Side-chain swaps in an antibody Fv against a fungal CoA-binding domain protein

The target was a CoA-binding domain-containing protein from Pezizomycotina, possibly a single domain of it: METAIRTFFANPRFAVVGASSDTAKYGYKVFAWYLSHGLPVTGINPKTPTILEQQTVPGLDSLEAPSETSVSIITPPAITLKTVERAKELGIKVVWCQPGSENEEVLQFAKNNGITCIANGACVLVDGENGLKLAGRDWKL

The starting binder was an antibody Fv: VH: QVQLQQWGAGLLKPSETLSLTCGVYGESILRHPWSWVRQPPGKRLEWIGEINQFGRTNYHPSLKSRVTISLDMSKNQFSLNLTSVTAADTAVYFCARINGGSYLSLDPWGQGTLVTVSS VL: DIQMTQSPSFVSASVGDRVTITCRASQGIYKFLAWYQQKPGKAPKLVIYAADKLQSGVPSRFSGSGSGTEFTLTISSLQPEDFATYYCQHPLDYISFGQGTKLEIK

A model of the two together, with the target as the first chain:
């Protein structure tokens, strides 16, 4: 887990699949976490063009530098699988499945395709600051 | 280390506005989201709402029309206003910090303020 | 909304006893659950977070377990200062608390 988290925070850019404008939702809280820590983050939401005064993009295809982007995922497992399949095609190398986002099929796909996948209950809200320390990365908080 | 202290009027008449303030000591209010929780006498804790470091709010649906939570960055304080109070709003009111490093748990809490709404 | 139900509502126990308190969520919440201790006239105090992680400064006789919909708080050997009311709490999709479990001296 720690090696994967270090790899995740070594990339210069981040994205949140399942970002939400609803302040009660996990996808909002995860996106807000990146912003409050001063990390370069893109919110991905197919329907909501602006979240926390940041422009979103509708999908992974819209990322400027996918191979330099670490992706947090907050979606049901079936959607997560499609996201990780697309991530492979775009050269995204590391994803973080937030709790509830993965199943065995997602994990197996990532393993078979050389994608580093943080999962099994790891949550950026809990483990993110320690992960930034492990990667030797400063943050604003 | 971080301490919350709260103040405000404890006795209100029906239809008045409840107004409480929570002072944050030992860190900036911009480091965390903040919450208000109340506890009617002899009953469970009830979440009222929260405000994050960006000034965005989230309120319990049953209170949304009457509640406002605000930040005052210059004083390192946050506040609760609850309009049009009734006897049902009689409770001990607590402020608390939401700690993201502990799964959005509430720690620490203010000392509590008993607010009584006369009948 | 996710509803939290605690059992039992009351526990009568002696110093040195082991006590287990249960919290059930109306739908799966993974490990997004905290336990709080509240003494009369005082604010709640965080004991356990993320279902099973001990808060700093809380004695090791306290432990939490569970995931999904079923969670427990265990106190392995009660001390006089442990007599209090305990609440579970879920922090997402509008924060909700259990109704509390009062732990009283026998």
């Amino acid at each position: 887990m720690e090696t994967a988290i270090r790899t995740f925070f070594a990339n210069p850019r981040f994205a949140v699949v399942g970002a939400s404008s609803d302040t009660a939702k996990y996808g909002y809280k995860v996106f807000a976490w990146y912003l409050s820590h001063g990390l370069p983050v893109t919110g991905i939401n197919p329907k909501t063009p602006t979240i926390l005064e940041q422009q979103t993009v509708p999908g992974l295809d819209s990322l400027e530098a996918p191979s330099e982007t670490s992706v947090s995922i907050i979606t049901p497992p079936a959607i997560t699988l499609k996201t990780v399949e697309r991530a492979k095609e775009l050269g995204i190398k590391v994803v973080w499945c937030q709790p509830g986002s993965e199943n065995e099929e997602v994990l197996q796909f990532a393993k078979n395709n050389g994608i580093t996948c943080i999962a099994n209950g790891a949550c950026v809200l809990v483990d993110g600051e320690n992960g930034l320390k492990l990667a030797g990365r400063d943050w604003k908080l | 280390q971080v301490q919350l202290q709260q103040w405000g009027a404890g006795l209100l008449k029906p239809s008045e506005t409840l107004s409480l303030t929570c002072g944050v000591y030992g860190e900036s209010i911009l480091r965390h989201p903040w919450s208000w929780v109340r506890q009617p006498p002899g009953k469970r804790l009830e979440w009222i709402g929260e405000i994050n470091q960006f000034g965005r709010t989230n309120y319990h649906p049953s209170l949304k029309s009457r509640v406002t939570i605000s930040l005052d960055m210059s004083k390192n304080q946050f506040s609760l206003n609850l309009t049009s109070v009734t006897a049902a709003d009689t409770a001990v009111y607590f402020c608390a910090r939401i700690n993201g490093g502990s799964y959005l748990s509430l720690d620490p809490w203010g000392q509590g303020t008993l607010v009584t709404v006369s009948s | 909304d996710i509803q939290m139900t605690q059992s039992p509502s009351f526990v009568s126990a002696s110093v040195g006893d082991r006590v287990t308190i249960t919290c059930r969520a109306s739908q799966g919440i993974y490990k997004f659950l905290a336990w709080y201790q509240q003494k009369p006239g005082k604010a709640p105090k965080l004991v356990i977070y993320a279902a099973d992680k001990l808060q700093s400064g809380v004695p090791s006789r306290f432990s939490g377990s569970g995931s999904g919909t079923e969670f427990t708080l265990t106190i392995s050997s009660l001390q006089p200062e442990d007599f209090a009311t305990y609440y579970c709490q879920h922090p997402l999709d509008y924060i909700s608390f259990g109704q509390g479990t009062k732990l009283e001296i026998k």

The target site combined helical residues, including Tyr26, Tyr28, Lys29, Ser36, Leu125, Val126 and Glu129, with loops around Ala24, Pro99 and Gly121. Numbering ran sequentially along each chain and followed no antibody scheme. All structures and binding effects here were computed and would need confirming by experiment.

The starting design, which could not be placed reliably on the target, was the first running best. Each variant was built on the running best and compared with it.

The heavy-chain p.Arg56Lys + p.Gly100Val variant was predicted to leave the binder less able to bind the target. It kept a positive charge in CDR-H2 and added a branched side chain to CDR-H3, but its placement stayed uncertain, so contacts could not explain the decline.

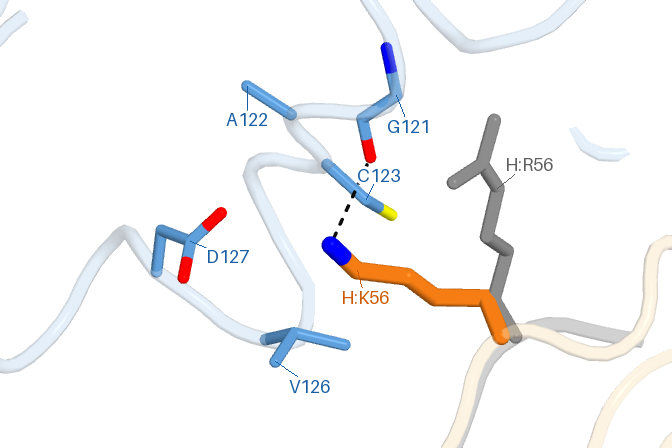
Heavy-chain p.Arg56Lys near target Gly121, Cys123 and Val126, with the old binder overlaid on the new pose, the old side chain gray, the new one orange and target residues blue. Throughout, dashed lines are the polar contacts of just the one model drawn; some don't hold up in repeat predictions, and the text doesn't count them.

Once light-chain p.Phe32Leu + p.Asp93Asn was introduced, the binder was modelled as weaker. CDR-L1 lost an aromatic ring and CDR-L3 a negative charge, and no dependable pose emerged.

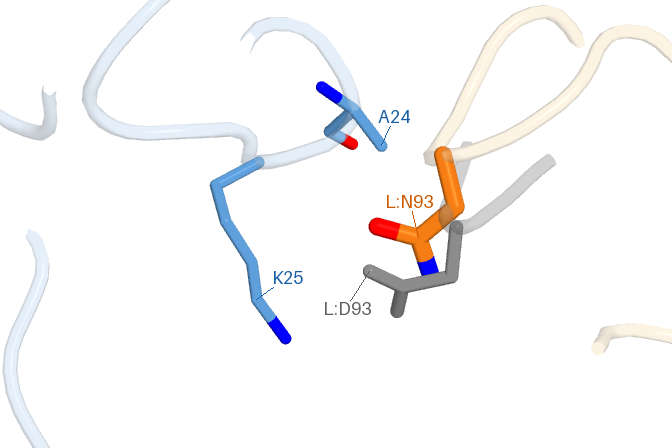
Light-chain p.Asp93Asn with target Ala24 and Lys25.

With heavy-chain p.Arg56Leu + light-chain p.Asp93Gln, predicted affinity decreased relative to the running best. The swaps removed opposite charges from CDR-H2 and CDR-L3, again without a trustworthy interface to interpret.

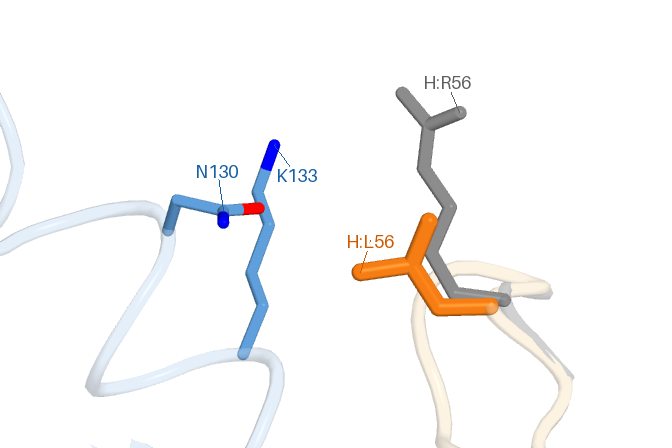
Heavy-chain p.Arg56Leu near target Asn130 and Lys133, with the old binder overlaid on the new pose.

The heavy-chain p.Thr57Ala + p.Tyr103Lys variant was expected to bind less well. It removed a hydroxyl from CDR-H2 and traded a CDR-H3 ring for a flexible, charged side chain. The pose remained unresolved.

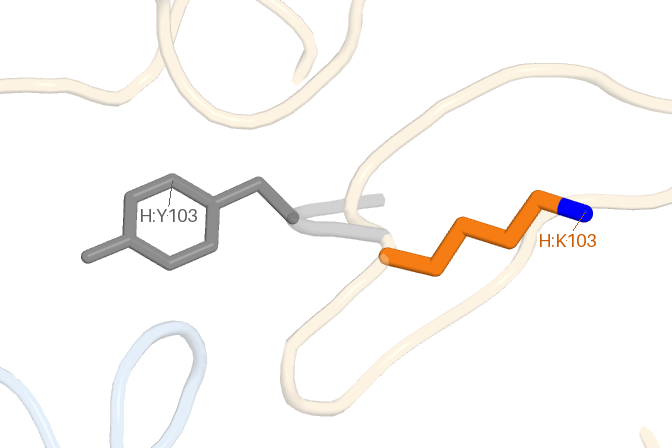
Heavy-chain p.Tyr103Lys, with the old binder overlaid on the new pose and no target residue near enough to draw.

Once light-chain p.Tyr30Gly + p.Phe32Met was introduced, predicted binding was weaker. Stripping these aromatic rings from CDR-L1 gave no credible placement either, and the starting design remained the running best.

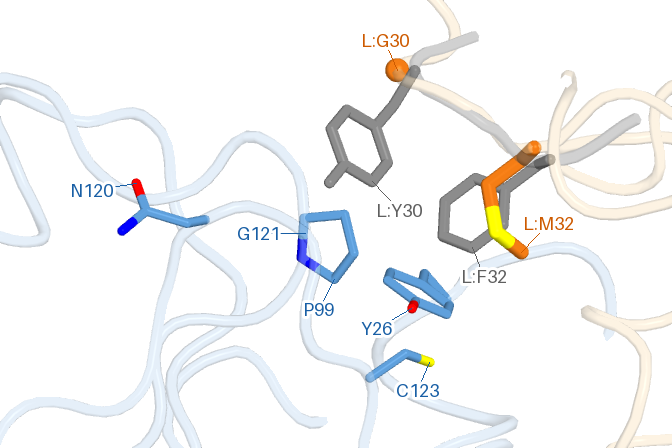
Light-chain p.Tyr30Gly + p.Phe32Met with target Tyr26, Pro99 and Gly121.

With heavy-chain p.Asn52Asp + p.Gly101Arg + light-chain p.Asp93Asn, predicted affinity increased greatly, and a well-defined pose appeared. Heavy-chain Asp52 in CDR-H2 lay against target Tyr28 and hydrogen-bonded to it, a natural pairing of carboxylate and phenol. Heavy-chain Arg101 in CDR-H3 only grazed target Leu125 and Val126, while light-chain Asn93 formed a backbone-to-backbone hydrogen bond with target Ala24.

No single swap could take the credit, and the same light-chain swap had already appeared in an unsuccessful pair. All three were carried forward.

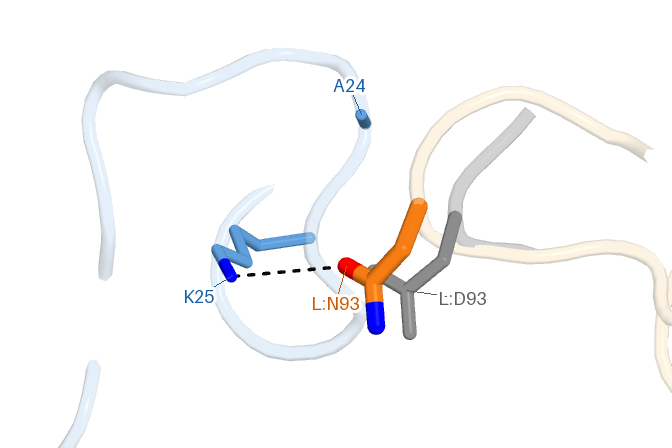
Light-chain p.Asp93Asn with target Ala24 and Lys25.

The heavy-chain p.Gly100Arg + p.Tyr103Val variant was predicted to be far less able to bind. Arg100 rested on target Trp33 and Leu125, where glycine had only brushed Leu125 and Val126. However, heavy-chain Tyr103 had covered target Pro99, Cys123 and Val126 and hydrogen-bonded to the Gly121 backbone, whereas valine scarcely reached Val126. Losing the ring and hydroxyl probably outweighed the added contact, though a charge beside nonpolar residues may also have hurt.

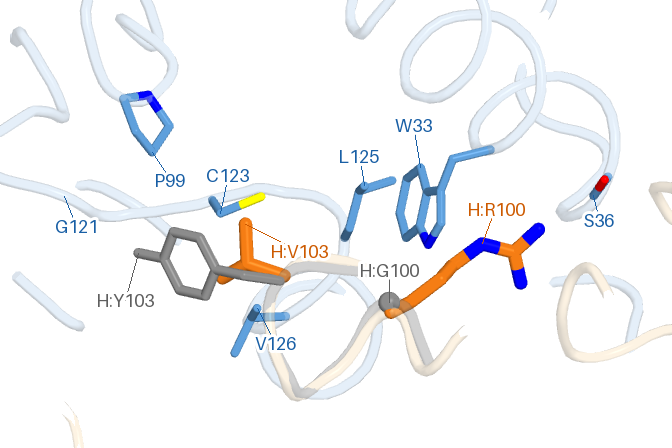
Heavy-chain p.Gly100Arg + p.Tyr103Val with target Trp33, Pro99, Gly121, Cys123, Leu125 and Val126.

Once heavy-chain p.Arg56Lys + light-chain p.Lys31Leu was introduced, the binder was modelled as tighter. Heavy-chain Lys56 kept arginine's packing against target Thr23 and Leu52 and added Tyr28, but gave up a salt bridge with Glu53. In CDR-L1, light-chain Lys31 had made no lasting contact, while leucine settled on target Pro99, which heavy-chain Tyr103 no longer covered. Leucine suited the nonpolar proline ring, and the new packing plausibly offset the lost salt bridge. Both swaps entered the running best.

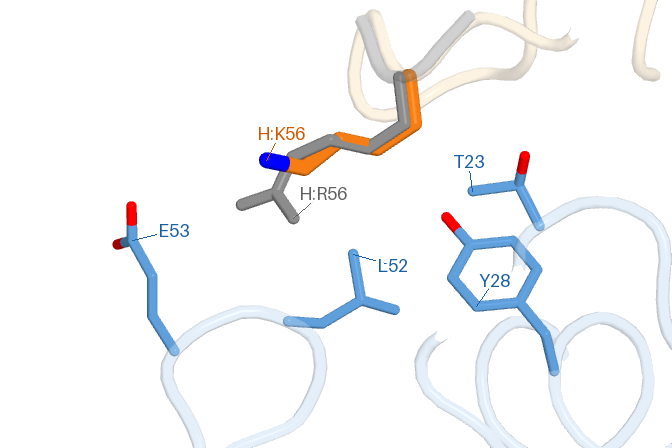
Heavy-chain p.Arg56Lys with target Thr23, Tyr28, Leu52 and Glu53.

With heavy-chain p.Glu50Gln + p.Thr57Leu + light-chain p.Phe32Met, predicted affinity fell sharply. Neutralizing heavy-chain Glu50 reduced its salt bridge with target Lys29 to a glancing touch. Heavy-chain position 57 lost its backbone hydrogen bond to target Thr23, and the unchanged heavy-chain Gln53 lost its bond to Ser36, suggesting that CDR-H2 had shifted. Light-chain Met32 kept phenylalanine's contact with target Tyr26 but not Pro99. Any of these losses could have contributed.

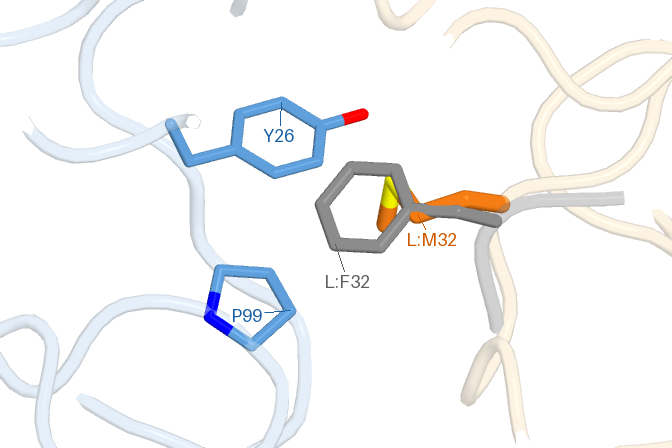
Light-chain p.Phe32Met with target Tyr26 and Pro99.

The heavy-chain p.Arg101Gly + p.Tyr103Pro + light-chain p.Leu92Gln variant was expected to bind far less well. Heavy-chain position 101 lost only a faint contact with target Glu129. Heavy-chain Pro103 still met target Val126, but lost tyrosine's Cys123 packing and Gly121 hydrogen bond. In CDR-L3, light-chain Leu92 had lain against target Tyr26 and Lys29, and glutamine retained only Tyr26. A lysine has a long hydrocarbon stem, which probably suited leucine better.

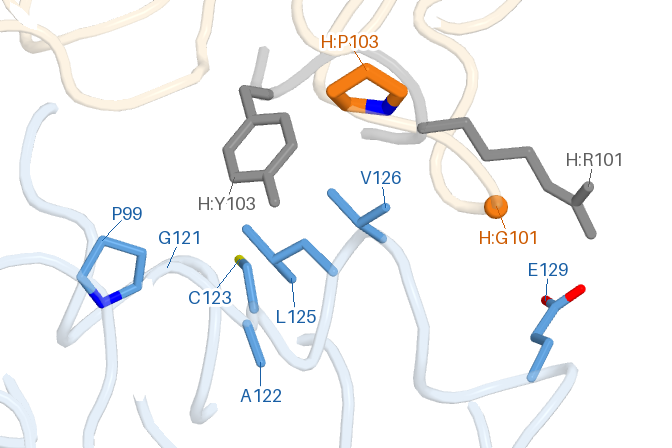
Heavy-chain p.Arg101Gly + p.Tyr103Pro with target Gly121, Cys123, Leu125, Val126 and Glu129.

Once heavy-chain p.Gly100Leu + light-chain p.Tyr30Asp was introduced, predicted binding was tighter. Heavy-chain Leu100 sat against target Leu125, which glycine had only skimmed. Arginine had reached that residue too, but leucine offered nonpolar surface without a charge. Light-chain Tyr30 had contacted target Gly100, and the shorter aspartate fitted against both Pro99 and Gly100. Closer fit at either place could have explained the gain, and both swaps were kept in the running best.

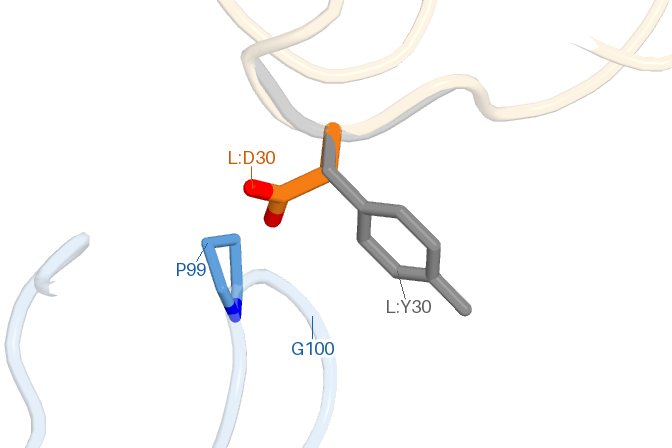
Light-chain p.Tyr30Asp with target Pro99 and Gly100.

With light-chain p.Asp30Gly + p.Phe32Met + p.Asn93Ser, computed affinity dropped steeply. Light-chain Gly30 let go of target Pro99 and Gly100, and Met32 again held Tyr26 without Pro99. Light-chain Asn93 had hydrogen-bonded to target Lys25 and the Ala24 backbone, whereas serine only brushed Ala24. Heavy-chain Thr57 and Asn58 also lost their holds on target Thr23 and Ala24, so the loosening seemed to spread across both chains.

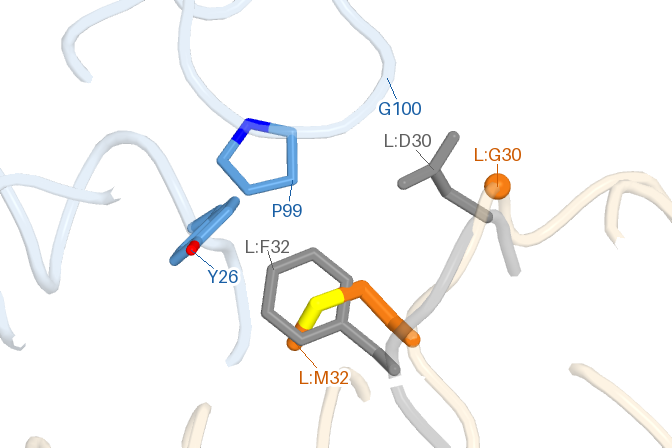
Light-chain p.Asp30Gly + p.Phe32Met with target Tyr26, Pro99 and Gly100.

The heavy-chain p.Asp52Ser + p.Arg101Asn + light-chain p.Leu31Thr variant was predicted to be much less able to bind, and its pose became uncertain. The swaps removed the carboxylate bonded to target Tyr28, the arginine grazing Leu125, Val126 and Glu129, and the leucine now covering Pro99 and Gly121. The shorter replacements may have lacked the reach, but their contacts could not be assessed.

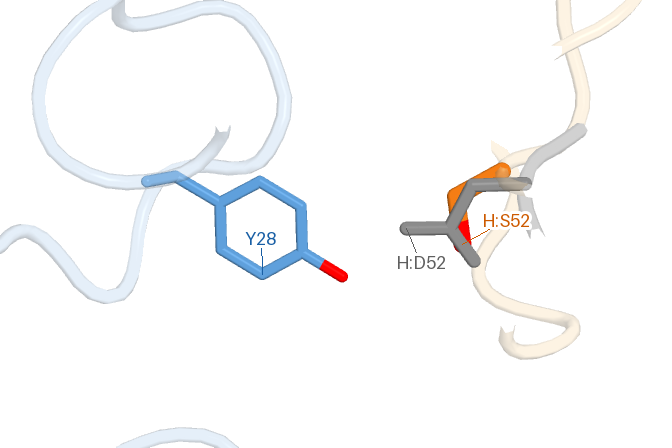
Heavy-chain p.Asp52Ser with target Tyr28, the variant overlaid on the earlier pose.

Once heavy-chain p.Asn58Met + light-chain p.Leu92Ile was introduced, the binder was modelled as far weaker, with no reliable placement. Heavy-chain Asn58 in CDR-H2 had rested on target Ala24, and light-chain Leu92 on Tyr26 and Lys29. Methionine is longer than asparagine, and isoleucine branches nearer the backbone than leucine, so either might have spoiled a close fit.

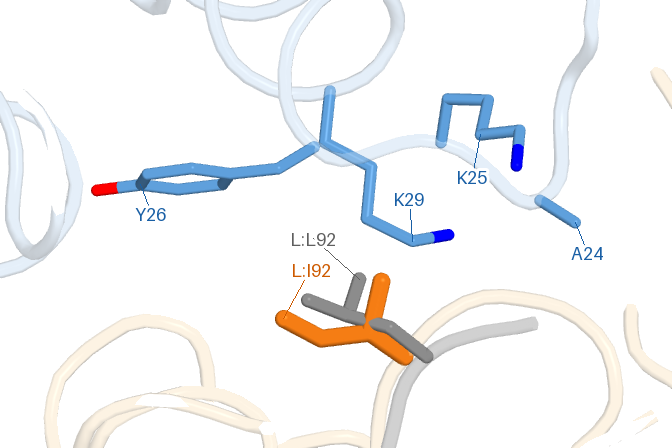
Light-chain p.Leu92Ile with target Ala24, Lys25, Tyr26 and Lys29, the variant overlaid on the earlier pose.

With heavy-chain p.Arg31Leu + p.Leu104Ala, predicted affinity decreased greatly, and the pose was no longer dependable. Heavy-chain Arg31 in CDR-H1 had formed a salt bridge with target Glu129, which leucine could not supply. Heavy-chain Leu104 in CDR-H3 had spanned target Lys29 and Leu125, probably too far for alanine. The two costs could not be separated.

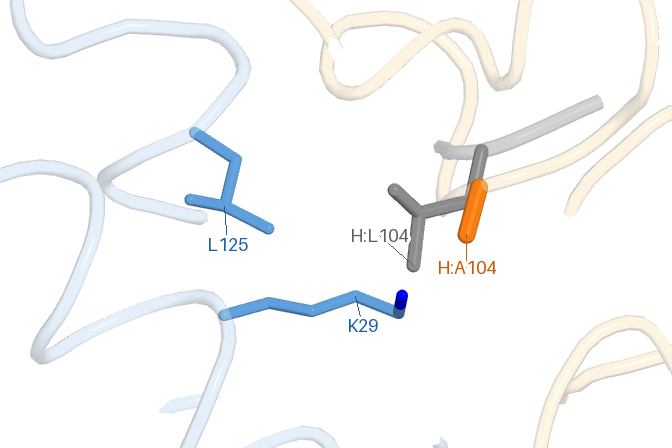
Heavy-chain p.Leu104Ala with target Lys29 and Leu125.

The heavy-chain p.Asp52Phe + light-chain p.Asn93Val variant was expected to bind far less well, and it too lacked a settled pose. The original residues had hydrogen-bonded to target Tyr28 and to Ala24 and Lys25, respectively. Neither new side chain could form such bonds, and the bulky phenylalanine may also have crowded Tyr28.

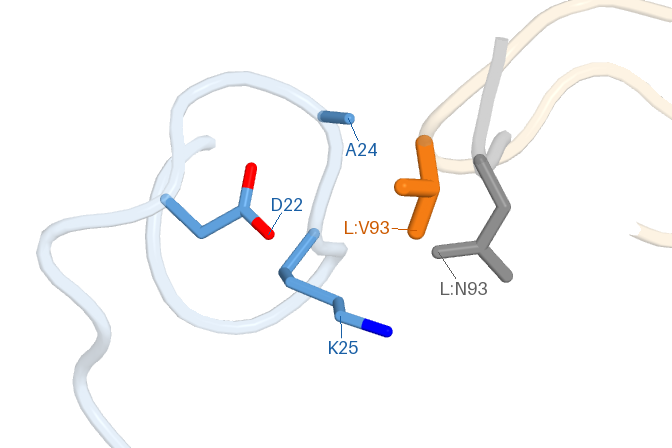
Light-chain p.Asn93Val with target Asp22, Ala24 and Lys25, the variant overlaid on the earlier pose.

Once heavy-chain p.Tyr103Pro + light-chain p.Asp30Tyr was introduced, predicted binding was much weaker. Light-chain Tyr30 kept the packing on target Pro99 and Gly100 and even added hydrogen bonds to their backbone. Heavy-chain Pro103 met target Leu125 and Val126 but gave up Gly121 and Cys123. Meanwhile, heavy-chain Leu100 came away from target Leu125, and light-chain Leu31 from Pro99. Proline may have reshaped CDR-H3, and the local gains evidently failed to compensate.

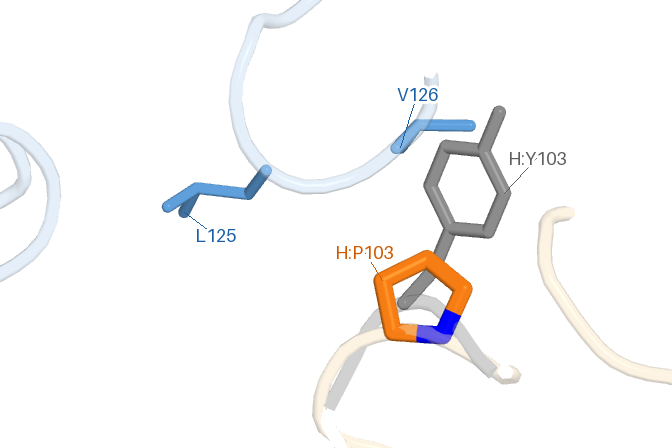
Heavy-chain p.Tyr103Pro with target Leu125 and Val126, the old binder overlaid on the new pose.

The best design overall carried heavy-chain p.Asn52Asp + p.Arg56Lys + p.Gly100Leu + p.Gly101Arg and light-chain p.Tyr30Asp + p.Lys31Leu + p.Asp93Asn. It had a confidently modelled interface and was predicted to bind far better than the start.

Its sequence was: VH: QVQLQQWGAGLLKPSETLSLTCGVYGESILRHPWSWVRQPPGKRLEWIGEIDQFGKTNYHPSLKSRVTISLDMSKNQFSLNLTSVTAADTAVYFCARINLRSYLSLDPWGQGTLVTVSS VL: DIQMTQSPSFVSASVGDRVTITCRASQGIDLFLAWYQQKPGKAPKLVIYAADKLQSGVPSRFSGSGSGTEFTLTISSLQPEDFATYYCQHPLNYISFGQGTKLEIK

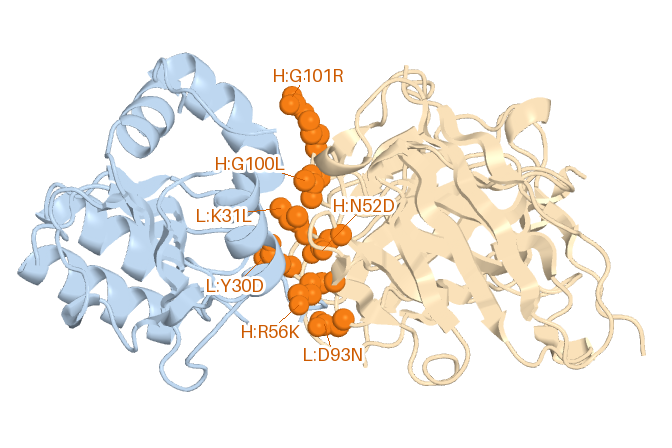
The whole final complex, with the target pale blue, the binder pale orange and side chains that differ from the start as orange spheres.

Because swaps always came in groups, each preference was an inference. The predictions favored charged partners at heavy-chain Glu50 for target Lys29 and heavy-chain Arg31 for target Glu129. They also favored compact hydrogen-bonding residues, heavy-chain Asp52 for target Tyr28 and light-chain Asn93 for target Ala24 and Lys25. Heavy-chain Lys56, Thr57 and Asn58 lined the target's Thr23 and Ala24 loop, while heavy-chain Gln53 and Phe54, never varied, held the helix around target Ser36.

For packing, the predictions favored leucines at heavy-chain 100 and 104 against target Leu125, and at light-chain 92 against target Tyr26 and Lys29. Light-chain Asp30, Leu31 and Phe32 gathered around target Pro99, and heavy-chain Tyr103 supplied both a ring for target Cys123 and Val126 and a hydrogen bond to Gly121. The changes to avoid, on these predictions, were replacing that tyrosine, neutralizing the salt bridges, putting nonpolar side chains at the hydrogen-bonding positions, and shrinking or reshaping the leucines and light-chain Phe32.